Engineer: The target is a RelE/ParE-family toxin from Methanoregulaceae, the toxin half of a type II toxin-antitoxin pair, and the binder is a nanobody. Both chains are numbered sequentially from their first residue.
Target sequence: MPWTLIYSPRAFHQIRDLPEATRKRVLEKLEGLADKPLLHLRKLKDSPLYSFRTGDYRVLCALSTKKLIICVVKIGHRKNVYKDI
Starting nanobody: EVQLLESGGGLVQAGDSLRLSCAASGRTSLIAVMGWFRQAPGKEREFVAAIGWALGRTYYADSVKGRFTISRDNAKNTVYLQMNSLKPEDTAIYYCAAIDLSRPQVPGSEEFYSYWGQGTQVTVSS

Predicted structure:
């Protein structure tokens, strides 16, 4: 059963504001996670979050294995995305 | 806003094929999923097929698997439903619909679709 993709309010605003080419790449990778997200995501050190990268950007996700939910939490440039963690 | 316009419906005989089109306009960059639903007289509207807008991942109801194919042309912002081996029970009004990025992406659940076309009638005679 595929995982349900949702966005936090912060992540929704961030994806909307990405440059078009970057947004397309991010959305393609997110759609591609639906069946087996753990094969495509890295667990972050000292955090319950997972991530993937595309270019200079990082996408941070929380996973619920019980509910099969991928929640996109934060999207940002690699230099800035980890500041609040 | 996203606007959806269906075309291609009509009257055909059992065993025939028909191709529906749905053209999207407006703020299409925020579409996550495009889908087709259908409603036969006296029945609840039901999921038929959907396609992910970014990668093109497809989803089908069991009743149409192997007979219907959903595809997209992102350059034209258009989704197609190729319906082969049509049966009288496929008779319905077919609606195009879209989930935007602000909603949970559950292709089979009509409650998460924010935009709907007006529908196109498909009638399959025996």
């Amino acid at each position: 059963m595929p995982w349900t993709l949702i966005y936090s309010p912060r992540a929704f605003h961030q994806i909307r504001d990405l440059p078009e080419a970057t947004r397309k790449r991010v959305l393609e990778k997110l759609e591609g996670l639906a069946d087996k997200p753990l094969l495509h995501l890295r667990k972050l050190k000292d955090s319950p979050l997972y991530s993937f990268r595309t270019g200079d950007y990082r996408v941070l996700c929380a996973l619920s294995t019980k509910k099969l939910i991928i929640c996109v939490v934060k999207i940002g440039h690699r230099k800035n995305v980890y500041k609040d963690i | 806003e996203v606007q959806l316009l269906e075309s291609g419906g009509g009257l055909v005989q059992a065993g025939d094929s028909l191709r529906l089109s749905c053209a999207a306009s407006g703020r299409t960059s925020l579409i996550a999923v495009m889908g087709w639903f259908r409603q036969a007289p006296g029945k609840e509207r039901e999921f038929v097929a959907a396609i992910g807008w970014a990668l093109g991942r497809t989803y089908y109801a069991d009743s149409v698997k192997g007979r219907f194919t959903i595809s997209r042309d992102n350059a034209k912002n258009t989704v197609y439903l190729q319906m082969n081996s049509l049966k009288p029970e496929d008779t319905a009004i077919y609606y195009c619909a879209a989930i935007d990025l602000s909603r949970p992406q559950v292709p089979g659940s009509e409650e998460f679709y924010s935009y709907w076309g007006q529908g196109t009638q498909v009638t399959v005679s025996s």
Where does the nanobody sit?

Analyst: On a face built from two target helices and a strand. Target Y7, F12, I15 and L27 offer a greasy surface, with L5 and I6 along the strand. Target E28, E31 and D35 supply negative charge, R16 and R23 positive charge. In the starting model, CDR1 reaches R16, CDR2 lies along E31, and CDR3 covers the greasy surface and the strand. Every structure and every binding effect discussed here is computed, not measured.

Engineer: The first variant is L30I/G56S/R57S/S102P. In the parent, L30 in CDR1 lies against target R16. In CDR2, the G56 backbone hydrogen-bonds to target E31, as does that of R57, whose side chain also rests on E31 and forms a salt bridge with D35. S102 in CDR3 touches target F12. What is the expected affinity change?

Analyst: A large decrease, so the parent stays. The model finds no reliable placement for the variant, which leaves no new contacts to read. One likely factor is R57S, since serine has no positive charge to offer target D35, but four replacements arrive together and none can be singled out.

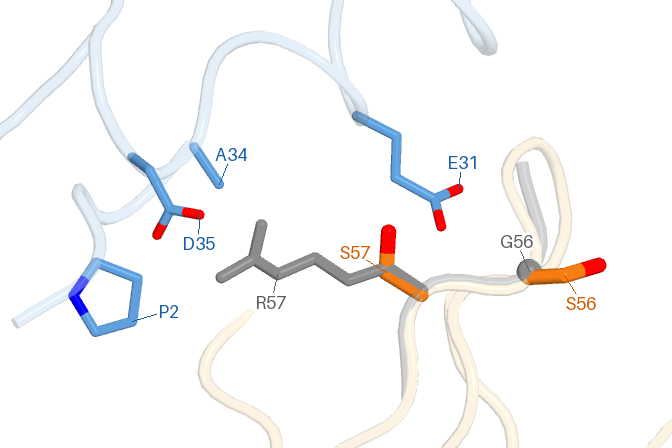
Close-up of R57S and G56S, with the variant laid onto the earlier design's pose: old side chains gray, new ones orange, target residues P2, E31, A34 and D35 blue. Dashes in these pictures mark polar contacts in a single prediction; the discussion ignores those that don't recur across predictions.

Engineer: Next is S29G/L55I. S29 in CDR1 only grazes target R23. L55 in CDR2 rests on target E31 and hydrogen-bonds to it through its backbone. Could this weaken the interaction with the target?

Analyst: Unlikely; predicted binding stays about the same, and the parent is kept. I55 holds the backbone bond to target E31 and also touches E28, while neighboring A54 now reaches E31. G29 still makes only light contact, with R23 and L27. Isoleucine is as greasy as leucine and similar in size, which probably explains the small effect.

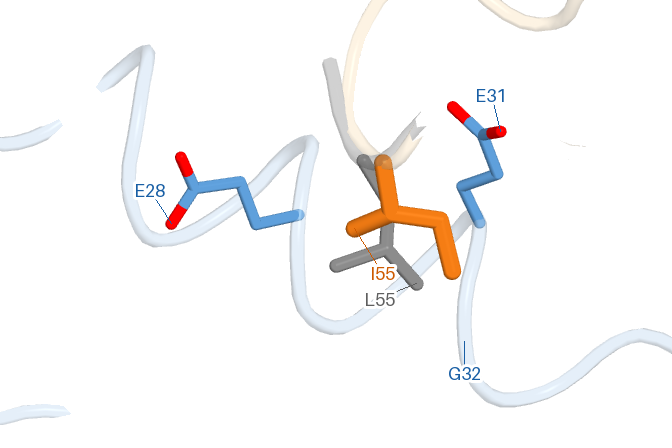
Close-up of L55I, with target residues E28, E31 and G32.

Engineer: Then S29P/G52R/P104F/Q105N. S29 grazes target R23, and G52 in CDR2 grazes E31. In CDR3, P104 sits against target I6, while Q105 lies on L5 and pairs with it backbone to backbone. Does this compromise recognition of the target?

Analyst: Yes, recognition is predicted to be badly compromised, and the parent remains. No dependable pose emerges. Phenylalanine is much bulkier than proline, so P104F may crowd the strand, though the other three replacements could be just as responsible.

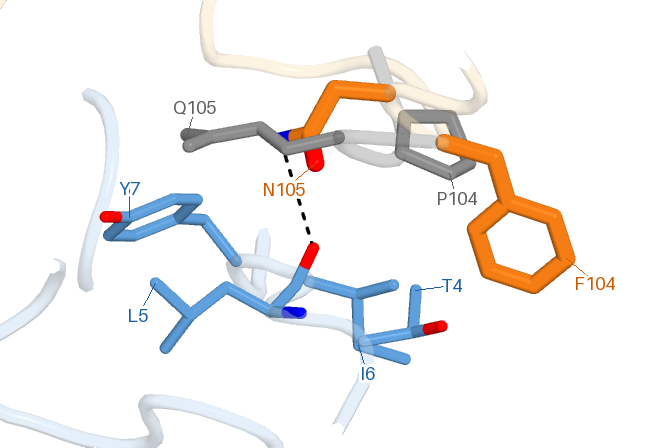
Close-up of Q105N and P104F, with target residues T4, L5, I6 and Y7.

Engineer: Now L30V/L55W/L101Q/R103I. L30 covers target R16, and L55 holds E31 by packing and a backbone hydrogen bond. L101 in CDR3 sits among target Y7, F12 and L27, and nearby R103 grazes L5. How does the variant fare against the parent?

Analyst: Much worse, by prediction, so nothing carries forward. Again the model cannot place it with confidence. L101Q probably hurts, because it puts a polar side chain against a greasy surface, but the blame may be shared.

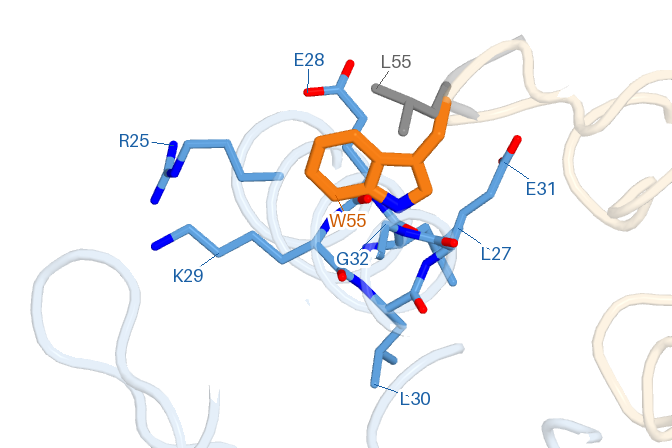
Close-up of L55W, with the variant laid onto the earlier design's pose and target residues R25, L27, E28, K29, L30, E31 and G32.

Engineer: What is the expected affinity change for R57Y/P104W? R57 contacts target E31 through side chain and backbone and pairs with D35; P104 rests on target I6.

Analyst: A large decrease, and the parent stands. The interface cannot be modelled reliably. Tyrosine is large but uncharged, so it cannot replace arginine's attraction to target D35. P104W adds bulk at the same time, so the two effects cannot be separated.

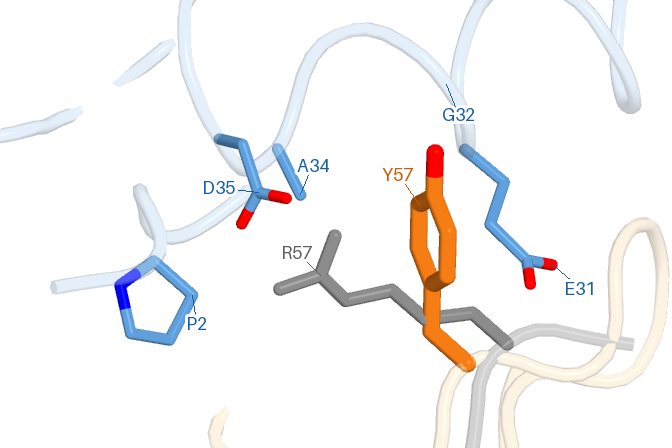
Close-up of R57Y, with target residues P2, E31, G32, A34 and D35.

Engineer: Could S102L/P104R weaken the interaction? S102 touches target F12, and P104 touches I6.

Analyst: Yes, it likely weakens it severely, and the parent is retained. No trustworthy pose is available. P104R would set a long, charged side chain against greasy target I6, a plausible cause, but S102L also changes size and polarity next door.

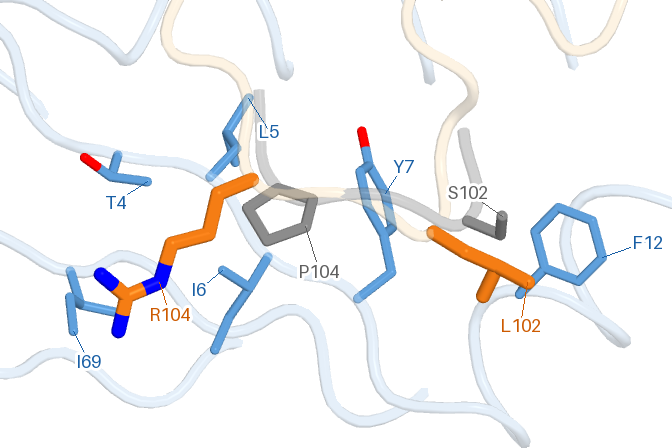
Close-up of P104R and S102L, with target residues T4, L5, I6, Y7, F12 and I69.

Engineer: Does R57T/L101W compromise recognition? R57 bridges to target D35 and holds E31, while L101 fits against Y7, F12 and L27.

Analyst: Yes, and strongly, according to the predictions; the parent is unchanged. The contacts dissolve into an uncertain pose. Threonine drops the positive charge, and tryptophan is far larger than leucine. Either could be enough, and this variant doesn't say which.

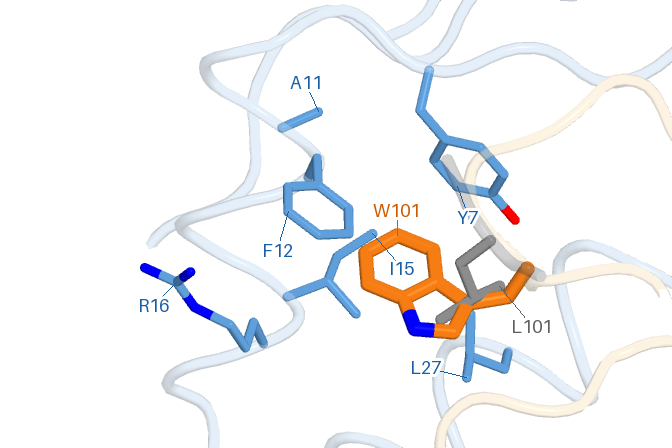
Close-up of L101W, with target residues Y7, A11, F12, I15, R16 and L27.

Engineer: Next, L55V/V106A. L55 packs on target E31 and hydrogen-bonds to it through its backbone; V106 in CDR3 grazes T4. How does the variant fare against the parent, briefly?

Analyst: It is predicted to fare better, and it becomes the new parent. V55 keeps the backbone bond to target E31 and rests on both E28 and E31, while A54 gains contact with E31. A106 still only grazes T4. The smaller valine may let this stretch of CDR2 settle closer, but V106A could contribute too.

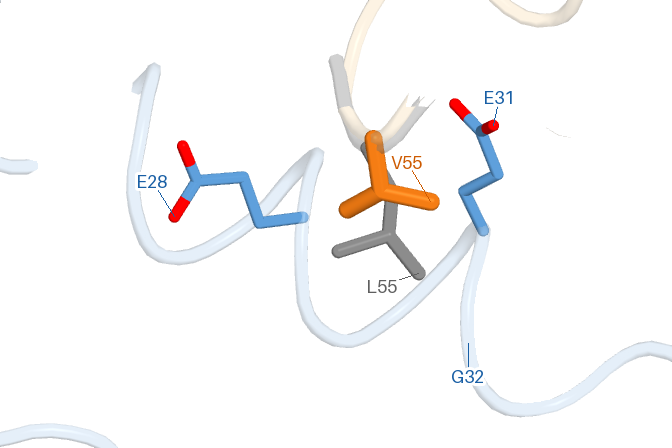
Close-up of L55V, with target residues E28, E31 and G32.

Engineer: On that parent, what is the expected affinity change for L30I/W53F? L30 lies on target R16, and W53 in CDR2 grazes E31.

Analyst: A large decrease, so the parent holds. Here I30 loses steady contact with the target, while F53 grazes E31 much as W53 did. The lost contact points toward position 30, but isoleucine matches leucine in size and greasiness, so the contacts don't fully explain so large a drop.

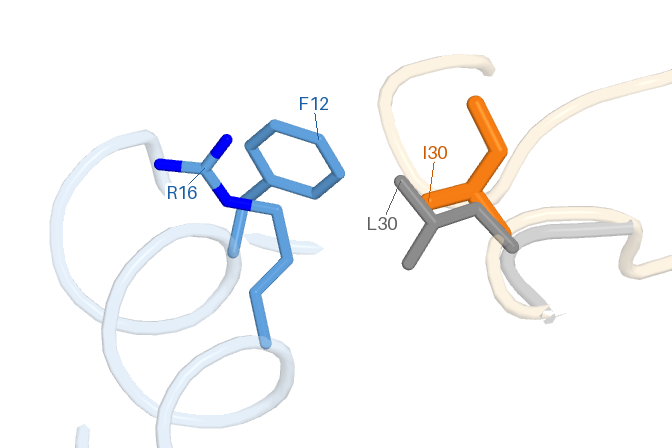
Close-up of L30I, with target residues F12 and R16.

Engineer: Could L30I/G56P weaken the interaction? L30 covers target R16, and the G56 backbone hydrogen-bonds to E31.

Analyst: Yes, probably by a wide margin, and the parent is kept. The model reaches no firm pose. Proline is bulkier and stiffer than glycine, which may disturb CDR2 beside target E31, but L30I is present as well.

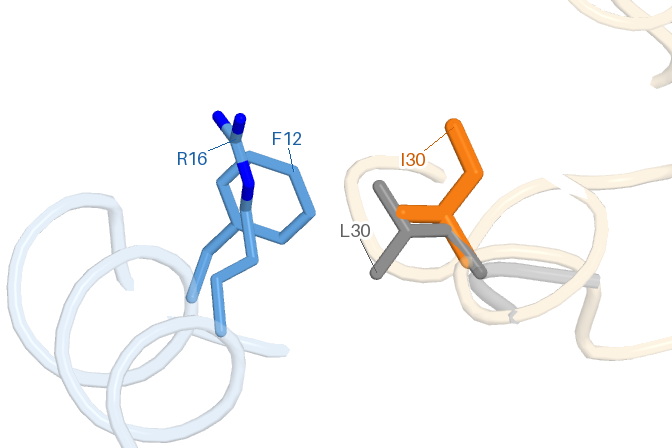
Close-up of L30I, with target residues F12 and R16.

Engineer: Now S29Q/G52S/W53L/Q105T. S29 has no steady contact in this parent, G52 and W53 graze target E31, and Q105 packs on L5 and pairs with its backbone. Does this compromise recognition?

Analyst: No, recognition is predicted to be essentially unaffected, and the parent stays. Q29 now touches target R23, S52 hydrogen-bonds to E31, and T105 keeps its backbone pairing while its side chain adds a hydrogen bond to the L5 backbone. L30 reaches F12, and R57 reaches P2. Against that, G56 and R57 lose their backbone bonds to E31. Gains and losses may roughly cancel.

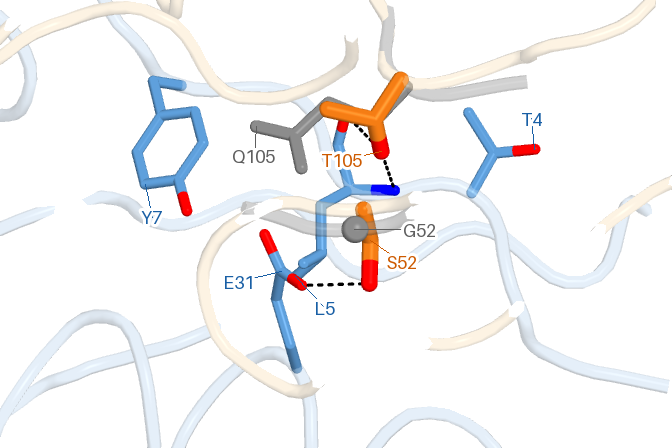
Close-up of Q105T and G52S, with target residues T4, L5, Y7 and E31.

Engineer: The next variant is S29D/V55L. S29 has no steady contact; V55 packs on target E28 and E31 and bonds to E31 through its backbone. How does it compare with the parent?

Analyst: Better, by prediction, so it takes over as parent. L55 retains the backbone bond and packing on target E31, but no longer touches E28. R57 now packs on E31, while A54 stops doing so. D29 makes no steady contact. These modest shifts don't clearly explain the gain, and they don't show which replacement matters.

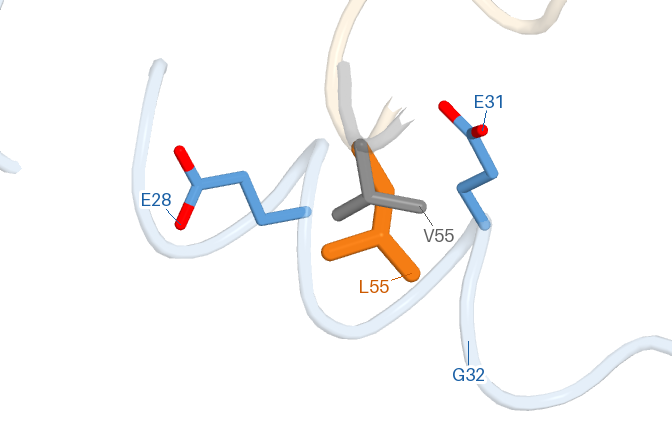
Close-up of V55L, with target residues E28, E31 and G32.

Engineer: What affinity change is expected for G52S/A54V/G56V/P104R? G52 grazes target E31, A54 packs on L27 and E28 and bonds to E31 through its backbone, as G56 also does, and P104 covers I6.

Analyst: A large decrease, leaving the parent in place. The pose is not reliable. Added bulk is a reasonable suspect, since valine is larger than either alanine or glycine, but P104R also brings charge to a greasy spot.

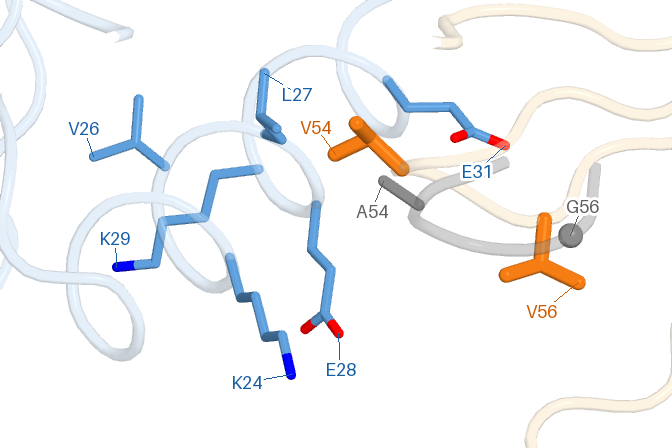
Close-up of A54V and G56V, with the variant laid onto the earlier design's pose and target residues K24, V26, L27, E28, K29 and E31.

Engineer: Could A54N/L101V weaken the interaction? A54 sits on target L27 and E28 with a backbone bond to E31; L101 sits among Y7, F12 and L27.

Analyst: Yes, it likely weakens it, and the parent remains. N54 and V101 keep the same listed contacts. The binder's D29 gains a salt bridge with target R23, but the binder's R27 also comes close to R23, like charge near like. Valine is smaller than leucine and may fill the greasy surface less well, though A54N cannot be excluded.

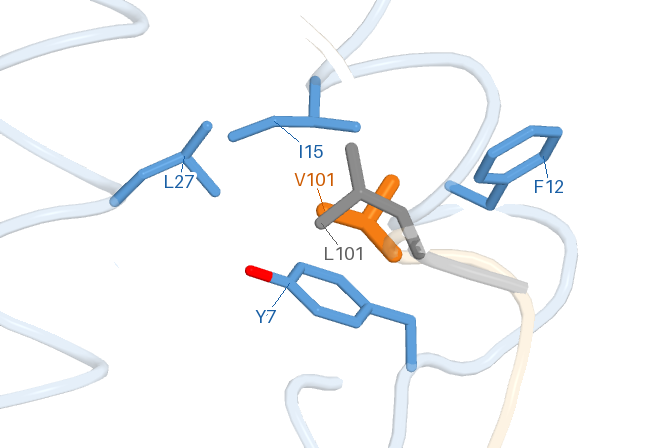
Close-up of L101V, with target residues Y7, F12, I15 and L27.

Engineer: Does A54W/L101G compromise recognition? The contacts at stake are the same: A54 with target L27, E28 and E31, and L101 with Y7, F12 and L27.

Analyst: Yes, severely, in the predictions, so the parent is unchanged. No secure pose results. Glycine has no side chain to cover the greasy surface, and tryptophan is far bulkier than alanine; the two can't be told apart here.

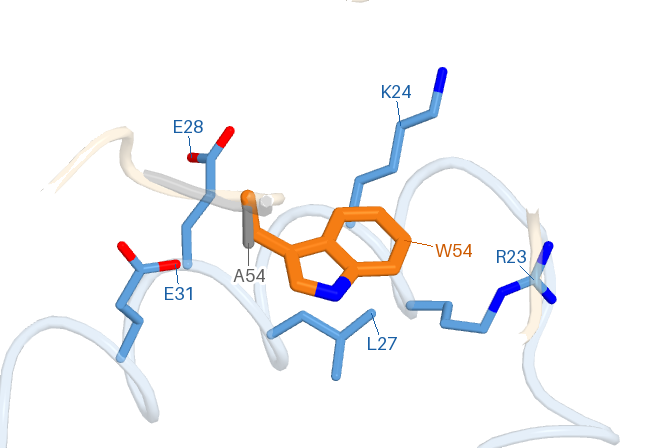
Close-up of A54W, with the variant laid onto the earlier design's pose and target residues R23, K24, L27, E28 and E31.

Engineer: Now D29A/G52S/Q105T/S114L. D29 and S114, the latter late in CDR3, have no steady contact. G52 grazes target E31, and Q105 packs on L5 and pairs with its backbone. How does this fare?

Analyst: Better than the parent, as modelled, and it replaces it. The S52 side chain hydrogen-bonds to target E31, a sensible match of a polar group with an acid. T105 keeps the backbone pairing but not the packing on L5. L30 adds F12, A54 adds E31 and L55 adds E28. The backbone bonds from A54, G56 and R57 to E31 disappear. A29 only grazes R23, and L114 touches nothing steadily, so the gain has no single clear owner.

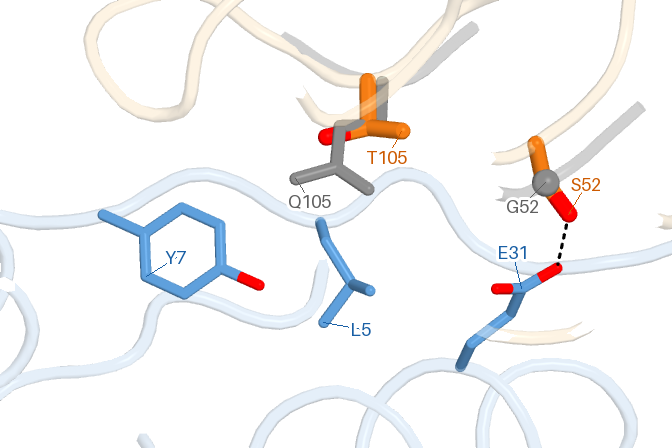
Close-up of Q105T and G52S, with target residues L5, Y7 and E31.

Engineer: What is the expected affinity change for L101F/T105V? L101 now touches target Y7, F12, I15 and L27, and T105 pairs with the L5 backbone.

Analyst: A decrease, so the parent stays. F101 keeps target Y7, F12 and L27 but loses I15. V105 keeps the backbone pairing and packs on L5. The bulkier aromatic ring probably fits this surface less well than leucine, though T105V may also play a part.

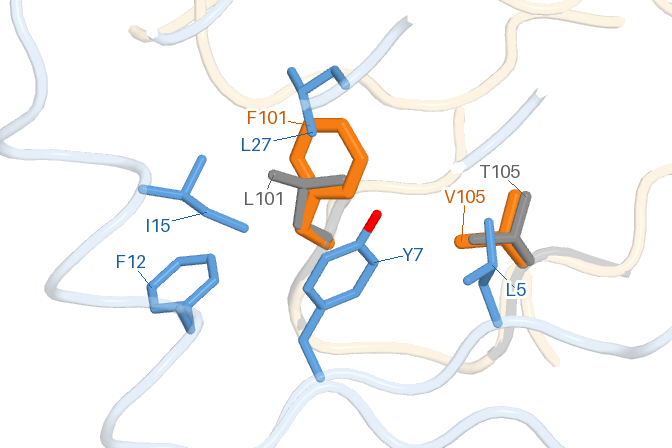
Close-up of L101F and T105V, with target residues L5, Y7, F12, I15 and L27.

Engineer: And could A54G/T105Q weaken the interaction? A54 packs on target L27, E28 and E31; T105 pairs with the L5 backbone.

Analyst: Yes, it likely does, and the parent is kept. G54 gains a backbone bond to target E31 but loses all the packing. Q105 keeps its pairing and packs on L5 and Y7, and the R57 side chain hydrogen-bonds to the E31 backbone. The missing methyl group of A54 is a likely cause, though T105Q is not ruled out.

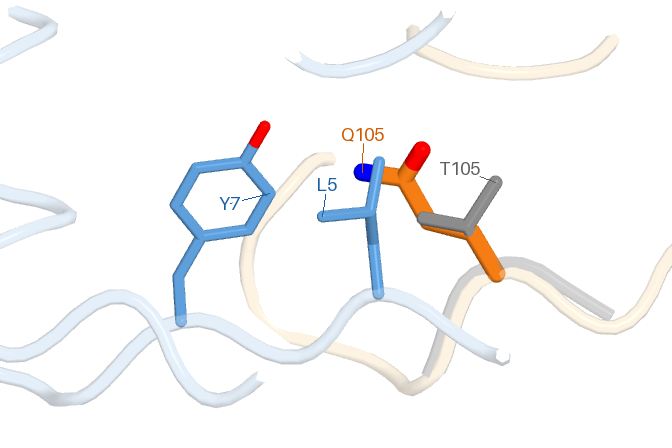
Close-up of T105Q, with target residues L5 and Y7.

Engineer: Which design is the overall best, then?

Analyst: The D29A/G52S/Q105T/S114L variant. Relative to the start it carries S29A, G52S, Q105T, V106A and S114L, with L55 back to its original identity, and its predicted binding is far better than the start's.
Final nanobody: EVQLLESGGGLVQAGDSLRLSCAASGRTALIAVMGWFRQAPGKEREFVAAISWALGRTYYADSVKGRFTISRDNAKNTVYLQMNSLKPEDTAIYYCAAIDLSRPTAPGSEEFYLYWGQGTQVTVSS

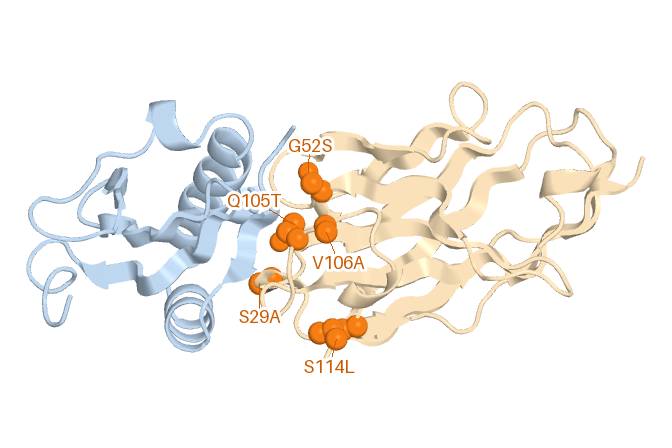
The whole final complex, target in pale blue and binder in pale orange, with side chains that differ from the start shown as orange spheres.

Engineer: What does this target want from a binder?

Analyst: The predictions favor a greasy, medium-sized side chain at 101, facing target Y7, F12, I15 and L27. Leucine outdoes every variant carrying V, F, W, Q or G there. They also favor L30 against target F12 and R16, since all variants with I or V fall far behind, and a compact P104 on I6, where F, W and R all accompany large losses.

In CDR2, keep R57 for its charge pairing with target D35; S, T and Y appear only in much weaker variants. Keep A54, small but not bare, and G56, where S, P and V all coincide with large losses. G56's own backbone bond to target E31 seems dispensable, as the best design lacks it. Position 55 accepts L, I or V, while W appears only in a failing variant. S52 offers E31 a useful hydrogen bond, and T105 preserves the pairing with L5.

What to avoid is bulk at 54, 56 and 104, polarity at 101, and loss of charge at 57. Most of these replacements were modelled in company, so each lesson is a strong hint rather than an isolated effect.